# A minibinder for a Nitrobacteraceae phasin domain-containing protein

Target sequence: MDRGTINMTDLSSIQQHLTAITTAQTDFAKSSFEASKAYFEKLATVKSSDKFTELTTEFAKSSQETFFAEATKIGELYRTFAQEAFKPITSSFLPK

Starting binder: SPMLEEMLRVLDLAKSVIRRFRGPDAKRIARRILRILDDAERVVERADREAPPGDEEIDPEDLPELQGAFRRVVRLLARIARANNQ

Co-folded model of the target and the binder:
């Protein structure tokens, strides 16, 4: 049961990996949008310079941490995609 | 598309909030943020025009550009926060 022997012409497997990448990107975009919406809604009602700075610092720090984590996740998905897309077709070049 | 129209509304809210920044350094950074938000708005407006009827999701082809804009805005907000702590 070696997934590495999947036929290179099997577009379904390639499409599944691409779908995983786009799903992860879409989910991240949706959560980023919701976090941004919440931040700007809070910021719109703030009158104090200190509270303004506090909210902005918290949002920027949290968002940077989230971007790093998501970039790592997306990078791993791309690495997995490249491994599947460029695997040698060993069954095509080896005696049965 | 209701999802894309909501995004445009949030972009407008963000611009109105960013315009309230005060101080010469913060206003300079705010102008850079506003240009990025304007560019993001154009991407969303194009996606809304081109979306198939009933499609409420962002075209995956547009996601990297919107995510890049968001990351740039966050980095600029971090600069404002650092300046205020000094």
């Amino acid at each position: 049961m070696d997934r590495g022997t999947i036929n290179m012409t099997d577009l379904s497997s390639i499409q599944q990996h691409l779908t995983a990448i786009t799903t992860a990107q879409t989910d991240f975009a949706k959560s980023s949008f919701e976090a941004s919406k919440a931040y700007f809604e809070k910021l719109a009602t703030v009158k104090s310079s200190d509270k303004f700075t506090e909210l902005t610092t918290e949002f920027a720090k949290s968002s940077q941490e989230t971007f790093f984590a998501e970039a790592t996740k997306i990078g791993e998905l791309y690495r997995t995609f490249a491994q599947e897309a460029f695997k040698p077709i060993t069954s095509s070049f080896l005696p049965k | 598309s209701p999802m894309l129209e909501e995004m445009l509304r949030v972009l407008d809210l963000a611009k109105s909030v960013i315009r309230r920044f005060r101080g010469p350094d913060a206003k300079r950074i705010a102008r850079r943020i506003l240009r990025i938000l304007d560019d993001a708005e154009r991407v969303v407006e194009r996606a809304d025009r081109e979306a198939p009827p009933g499609d409420e999701e962002i075209d995956p082809e547009d996601l990297p550009e919107l995510q890049g804009a968001f990351r740039r805005v966050v980095r600029l907000l971090a600069r404002i926060a650092r300046a205020n702590n000094q």

All structures and binding outcomes here are computed predictions, not laboratory measurements.

## Helices 1 and 3

Step 1 puts valine in place of binder Met7 and Ala14, serine in place of Phe70 and tyrosine in place of Ala81. The originals touch target Phe33, Phe40, Ser32 with Phe67, and Thr57, respectively. Through these swaps, predicted affinity falls sharply. No reliable pose emerges, and no single swap can be blamed. The starting design remains the reference, the best so far.

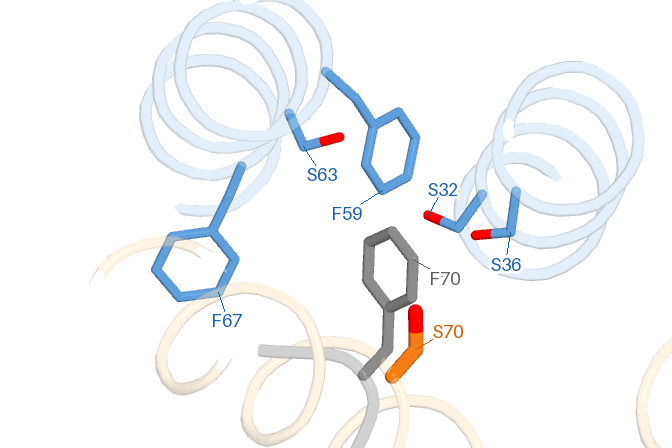
Serine in place of Phe70 near target Ser32, Phe59 and Phe67, with the old side chain gray, the new one orange and target residues blue. Here and below, any dashes link polar atoms that lie close in one sampled model; a bond that most other predictions lack is treated as absent in the text.

Step 2 tries lysine in place of Arg75, a helix 3 residue that grazes target Gln64. The modelled outcome is an essentially unchanged complex. Lysine keeps both the charge and the marginal contact, and is not retained.

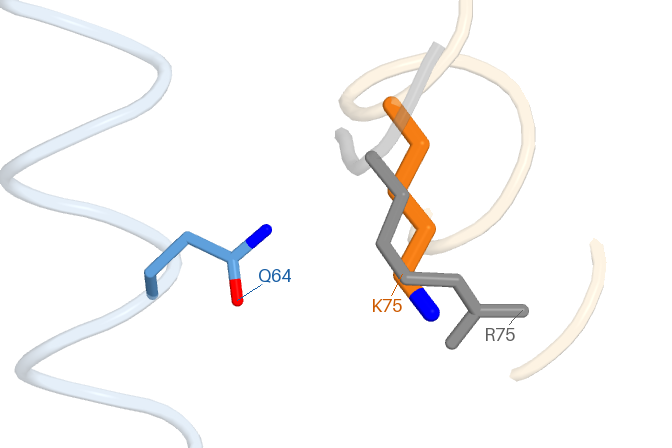
Lysine in place of Arg75, beside target Gln64.

Step 3 puts glutamate in place of Ile18, tyrosine in place of Phe21, alanine in place of Glu57 and isoleucine in place of Gln67. The originals meet target Phe40, Phe52, Lys30 (faintly) and Phe28, respectively. There is reason to expect much weaker binding. The model cannot place the binder with confidence; a charge against target Phe40 is one plausible cause.

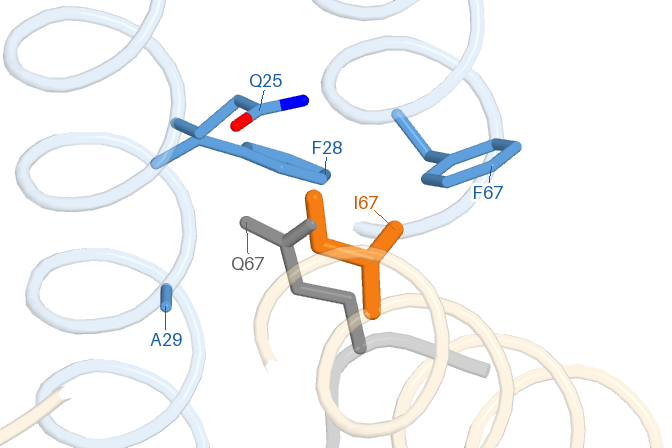
Isoleucine in place of Gln67, near target Gln25, Phe28, Ala29 and Phe67.

Step 4 tries lysine in place of Phe70, which lies against target Ser32 and Phe67 from helix 3. The variant is predicted to be highly beneficial and becomes the reference. Lys70 hydrogen-bonds to target Ser32, including its backbone, and to Ser36, while resting on Phe59. This partly polar site probably suits a long carbon chain tipped with a hydrogen-bond donor better than a purely nonpolar ring.

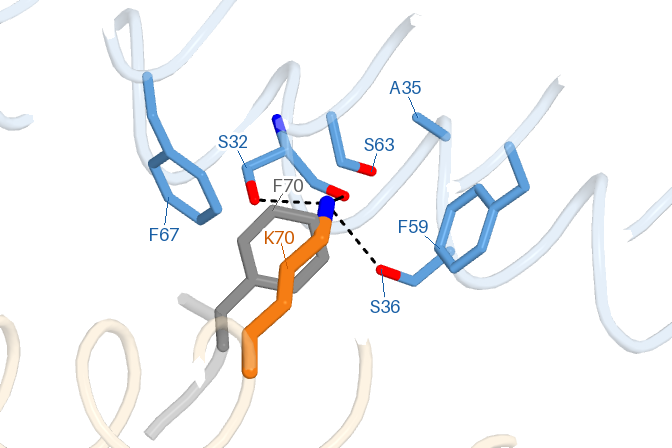
Lysine in place of Phe70, among target Ser32, Ser36, Phe59 and Ser63.

## The helical faces and the loop between them

Step 5 puts phenylalanine in place of Glu6, threonine in place of Glu57, isoleucine in place of Val74 and glutamate in place of Asn84. On the target, Glu6 touches Phe33 and forms a salt bridge with Lys37, Glu57 brushes Thr26 and Lys30, Val74 covers Phe59, Ala60 and Ser63, and Asn84 meets Thr53. With these swaps, the binder is predicted to badly underperform the reference. There is no dependable pose to show why.

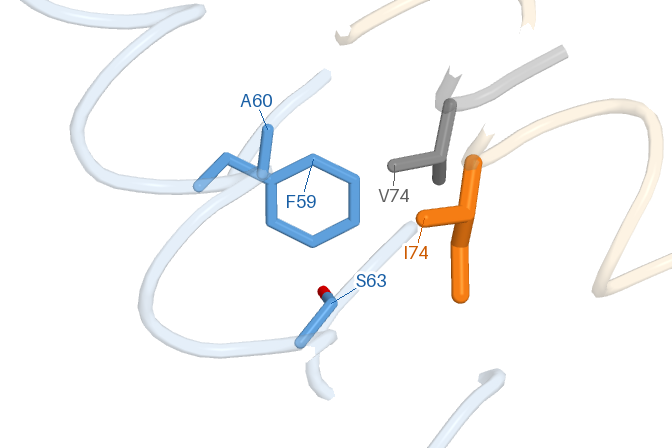
Isoleucine in place of Val74, near target Phe59, Ala60 and Ser63.

Step 6 puts isoleucine in place of Met7, tyrosine in place of Phe21, asparagine in place of Glu57 and leucine in place of Gln67. The originals meet target Phe33, Phe52, Thr26 with Lys30 (faintly), and Phe28, respectively. The computed verdict is roughly unchanged binding, so the reference stands. Ile7 and Tyr21 keep the same partners, Asn57 hydrogen-bonds to target Lys30, and Leu67 adds target Ala29. Extra contacts evidently need not bring a net gain.

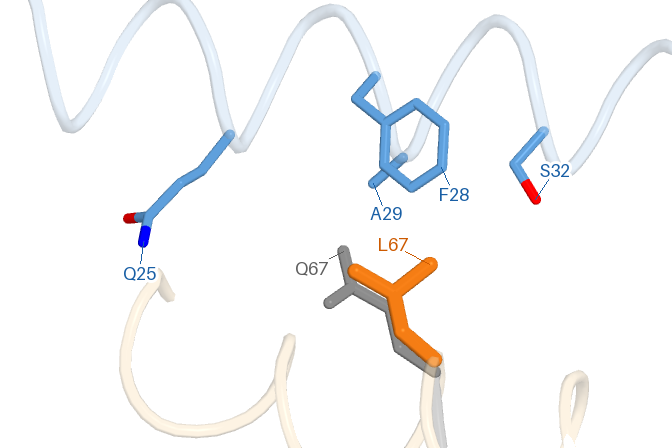
Leucine in place of Gln67, near target Phe28, Ala29 and Ser32.

Step 7 puts methionine in place of Arg9, phenylalanine in place of Leu13, and serine in place of Arg20 and Lys70. On the target, Arg9 pairs with Glu41 near the like charge of Lys37, Leu13 touches Phe40 and Glu41, Arg20 bonds to the backbone of Leu43 and Ala44, and Lys70 bonds to Ser32 and Ser36. Predicted affinity drops steeply, and no credible pose remains. Removing several long polar side chains together may cost too many hydrogen bonds.

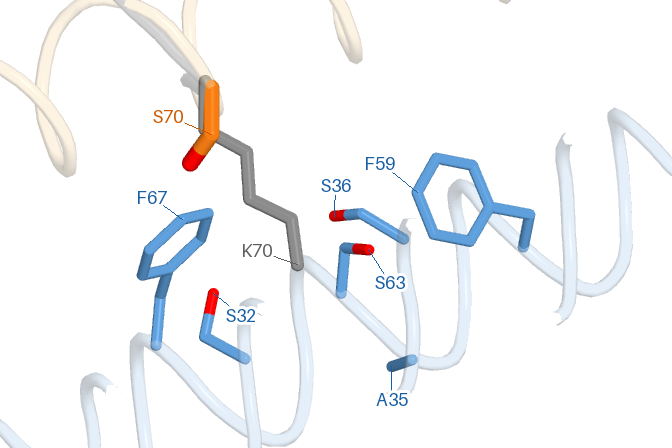
Serine in place of Lys70, overlaid on the reference pose near target Ser32, Ser36 and Phe59.

Step 8 tries glycine in place of Ala81, which sits against target Thr56 late in helix 3. The predicted outcome is a greatly destabilized complex, without a trustworthy pose. Glycine removes a methyl group and makes helices less stable, and either effect could explain the loss.

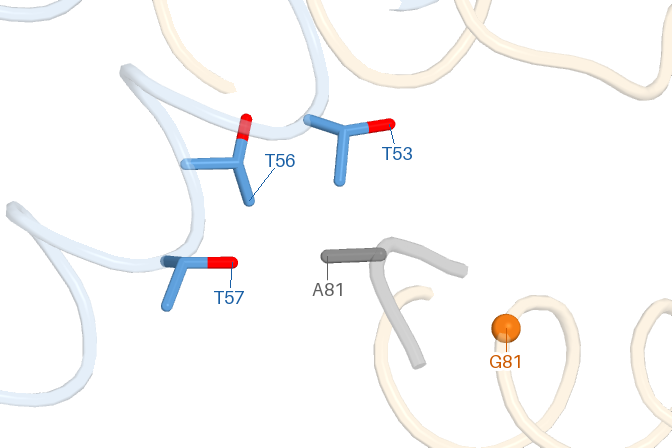
Glycine in place of Ala81, overlaid on the reference pose near target Thr53, Thr56 and Thr57.

Step 9 puts alanine in place of Val10, tyrosine in place of Leu13, glutamine in place of Arg71 and serine in place of Ala81. The originals touch target Phe33 with Lys37, Phe40 with Glu41, Phe67, and Thr56, respectively. Binding is expected to be far weaker. No convincing arrangement is found, perhaps because packing changes on both helices at once.

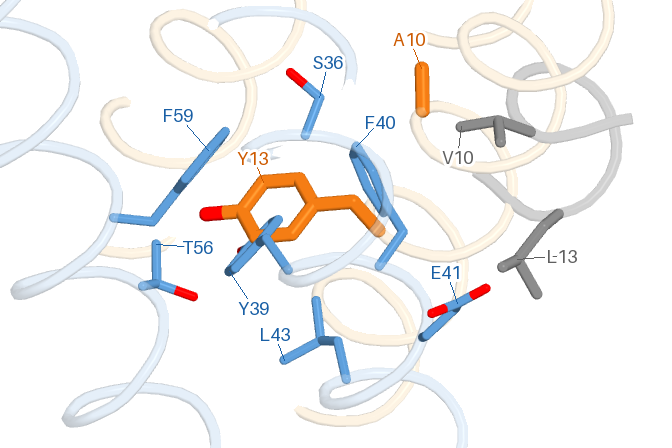
Tyrosine in place of Leu13 and alanine in place of Val10, overlaid on the reference pose near target Ser36, Phe40 and Glu41.

Step 10 alters helix 1, with glutamine in place of Glu6 and Arg20, alanine in place of Val10 and serine in place of Ala14. Glu6 and Val10 contact target Phe33 and Lys37, Ala14 contacts target Phe40, and Arg20 bonds to the target backbone. The model judges the variant severely detrimental and offers no firm pose. Smaller or more polar side chains may cover the target's aromatic rings poorly.

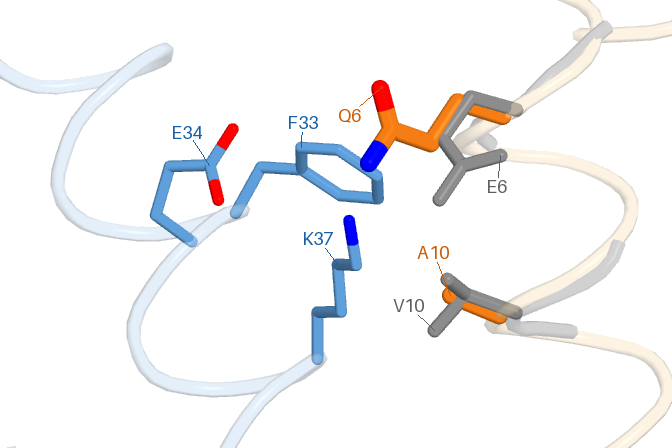
Glutamine in place of Glu6 and alanine in place of Val10, overlaid on the reference pose near target Phe33, Glu34 and Lys37.

Step 11 puts lysine in place of Glu6 and Val74, proline in place of Leu13 and tryptophan in place of Leu77. The originals contact the target around Lys37, Phe59, Phe40 and Tyr39, respectively. This binder is predicted to fall far short of the reference, and its placement is uncertain. Proline could break helix 1, and Lys6 could repel target Lys37, but neither is tested alone.

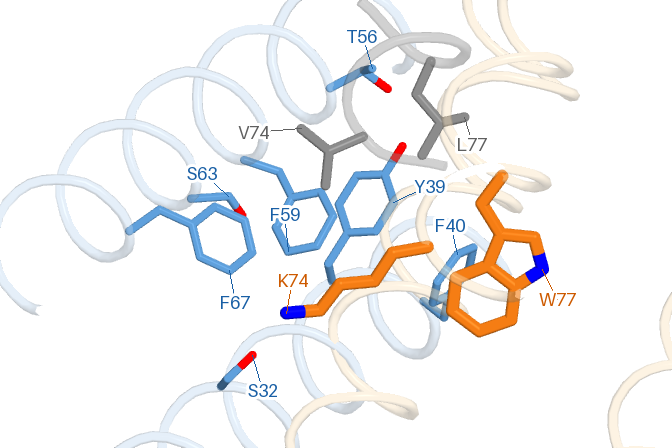
Tryptophan in place of Leu77 and lysine in place of Val74, overlaid on the reference pose near target Tyr39, Phe59 and Ser63.

## The loop and neighboring helices

Step 12 puts phenylalanine in place of Glu6, threonine in place of Glu57 and Asp59, and glutamate in place of Gln67. Glu6 meets target Phe33 and Lys37, Glu57 skims target Thr26 and Lys30, Asp59 has no steady partner, and Gln67 touches target Phe28. The computed verdict is improved binding, making this the reference.

Phe6 lies across target Phe33, Glu34 and Lys37, Thr57 reaches target Thr22, and Thr59 grazes target Gln25. Glu67 keeps its contact and adds a hydrogen bond to target Ser32. Elsewhere, helix 1 gains target Thr26, Ala29 and Ser36 but loses Glu41, while Lys70 loses its bond to target Ser36 and Val74 leaves target Ser63. Broader packing may outweigh the lost salt bridge, though the credit belongs to the whole set.

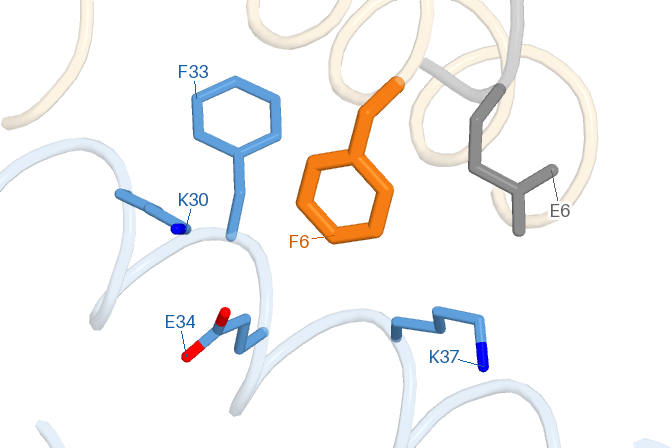
Phenylalanine in place of Glu6, beside target Phe33, Glu34 and Lys37.

Step 13 puts tyrosine in place of Thr57, serine in place of Ile58, methionine in place of Leu66 and tryptophan in place of Ile80. The originals touch target Thr22, Thr26 with Ala29, Phe33, and Phe52, respectively. Modelled affinity plunges, leaving no reliable pose. Lost packing at position 58 or added bulk at 57 and 80 could be responsible.

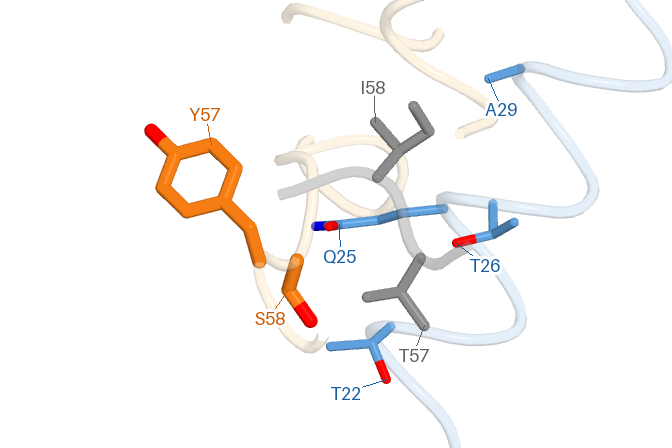
Serine in place of Ile58 and tyrosine in place of Thr57, overlaid on the reference pose near target Thr22, Thr26 and Ala29.

Step 14 tries leucine in place of Asn84, which touches target Ser49 from the end of helix 3. The predicted outcome is a complex about as stable as before, and the swap is dropped. Leu84 meets target Phe52 and binder Asn85 bonds to target Thr53, apparently an even trade.

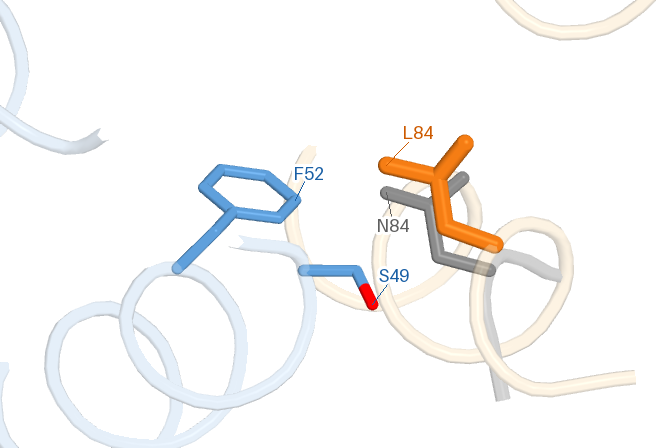
Leucine in place of Asn84, near target Ser49 and Phe52.

Step 15 puts leucine in place of Met3, tyrosine in place of Leu4, glycine in place of Pro60 and isoleucine in place of Val74. Met3 touches target Thr26, Leu4 has no lasting partner, Pro60 brushes target Gln25 and Tyr78, and Val74 covers target Phe59 and Ala60. There is reason to expect stronger binding, and the variant becomes the reference.

Leu3 rests on target Lys30, Tyr4 makes no steady contact, Ile74 keeps the same partners, and the Gly60 backbone hydrogen-bonds to target Gln25. Thr59 gains target Thr22 as Ile58 loses its packing against target Thr26. A more flexible loop may settle better, but no swap is isolated. Three of the step 5 swaps now sit in the reference, which makes the fourth, Glu84, a suspect there, although the background differs.

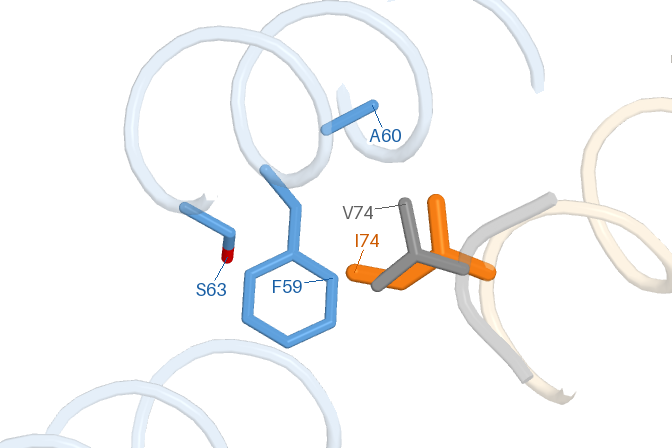
Isoleucine in place of Val74, against target Phe59, Ala60 and Ser63.

## Helix 3 and the preceding loop

Step 16 puts isoleucine in place of Glu67 and Leu77, serine in place of Ala78 and leucine in place of Asn84. On the target, Glu67 touches Phe28 and Phe67 and bonds to Ser32, Leu77 meets Tyr39 and Phe52, Ala78 grazes Thr56, and Asn84 grazes Ser49 and Phe52. The model finds the set inconsequential, and it is not kept. Ile67 loses the hydrogen bond, Ile77 trades target Tyr39 for Phe40 and Thr56, and Ser78 changes little. Leu84 sits closer and binder Asn85 bonds to target Thr53, so gains and losses may cancel.

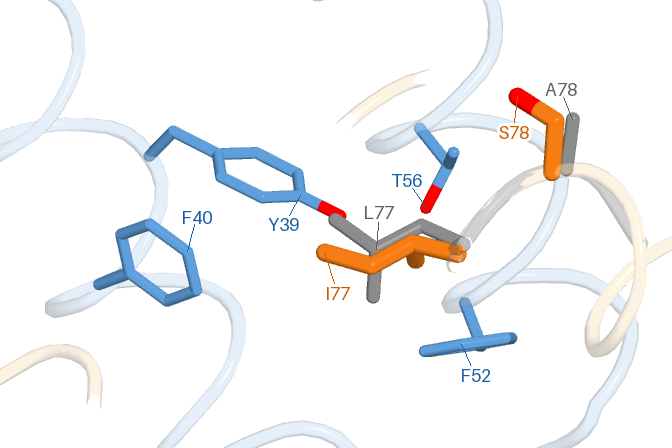
Isoleucine in place of Leu77 and serine in place of Ala78, near target Tyr39, Phe40, Phe52 and Thr56.

Step 17 tries isoleucine in place of Val73, a helix 3 residue without a stable target contact. The binder is predicted to match the reference, which stays. Ile73 also makes no contact, probably explaining the indifference.

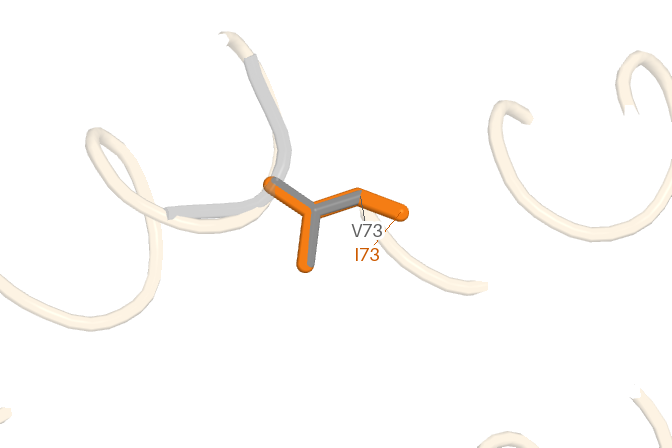
Isoleucine in place of Val73, with no target residue close enough to draw.

Step 18 tries glutamate in place of Ile80, which lies on target Phe52. The computed verdict is greatly reduced binding, with no well-defined pose. Burying a carboxylate against an aromatic ring is likely costly, as is losing the nonpolar contact.

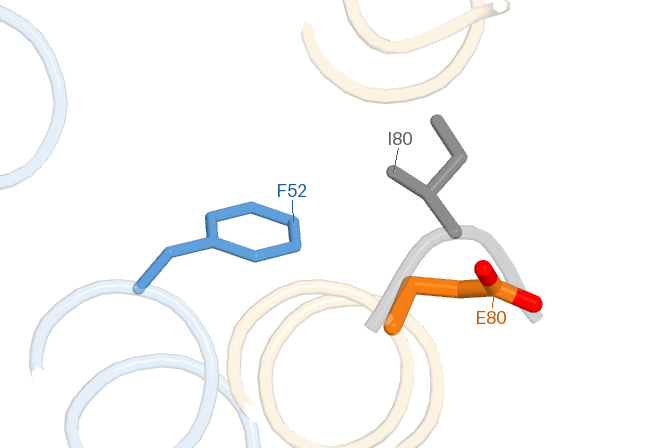
Glutamate in place of Ile80, overlaid on the reference pose beside target Phe52.

Step 19 tries aspartate in place of Glu56, a loop residue that skims target Thr26. Predicted affinity holds steady, and the swap is left out. Asp56 preserves the charge and the slight contact.

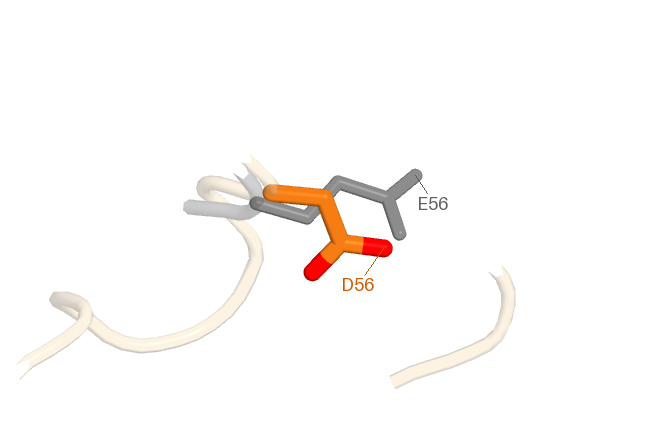
Aspartate in place of Glu56, with no target residue close enough to draw.

## What the target wants

The best design comes from step 15 and carries the swaps of steps 4, 12 and 15. Its interface is confidently modelled, and it is predicted to bind far better than the start.

Final binder: SPLYEFMLRVLDLAKSVIRRFRGPDAKRIARRILRILDDAERVVERADREAPPGDETITGEDLPELEGAKRRVIRLLARIARANNQ

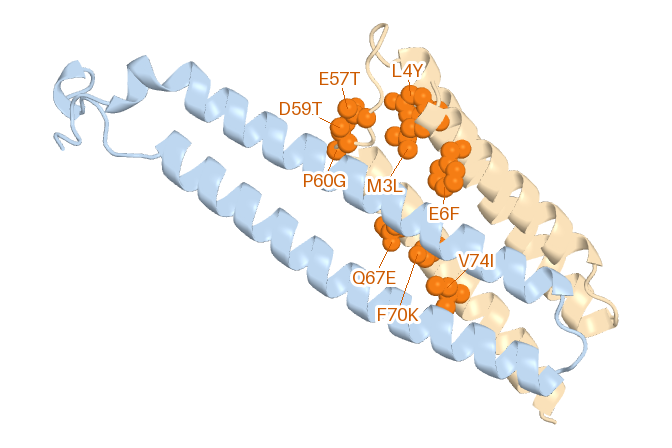
The final complex, with the target pale blue, the binder pale orange and side chains that differ from the start as orange spheres.

The predictions favor nonpolar cover for the target's aromatic residues. On helix 1, binder Phe6, Met7, Val10 and Leu11 surround target Phe33, while Leu13, Ala14, Val17 and Ile18 surround target Phe40. Binder Phe21, Leu77, Ile80 and Ala81 gather at target Phe52, and Ile74 covers target Phe59 and Ala60.

Within that surface, the clearest predicted gain is lysine at position 70, which ends up hydrogen-bonded to target Ser32 and Ser63 while resting on Phe59. Binder Glu67 also bonds to that Ser32, though isoleucine is tolerated there alongside other swaps. In the loop, the favored design has threonines at 57 and 59 against target Thr22, with backbone bonds from binder 58 and 60 to target Thr26 and Gln25.

The predictions argue most directly against glutamate at position 80 and glycine at 81. Shrinking Val10 or putting a ring at Leu13 also looks risky, though only in combined swaps. Conservative changes at binder positions 56, 73 and 75, or leucine at 84, make little predicted difference.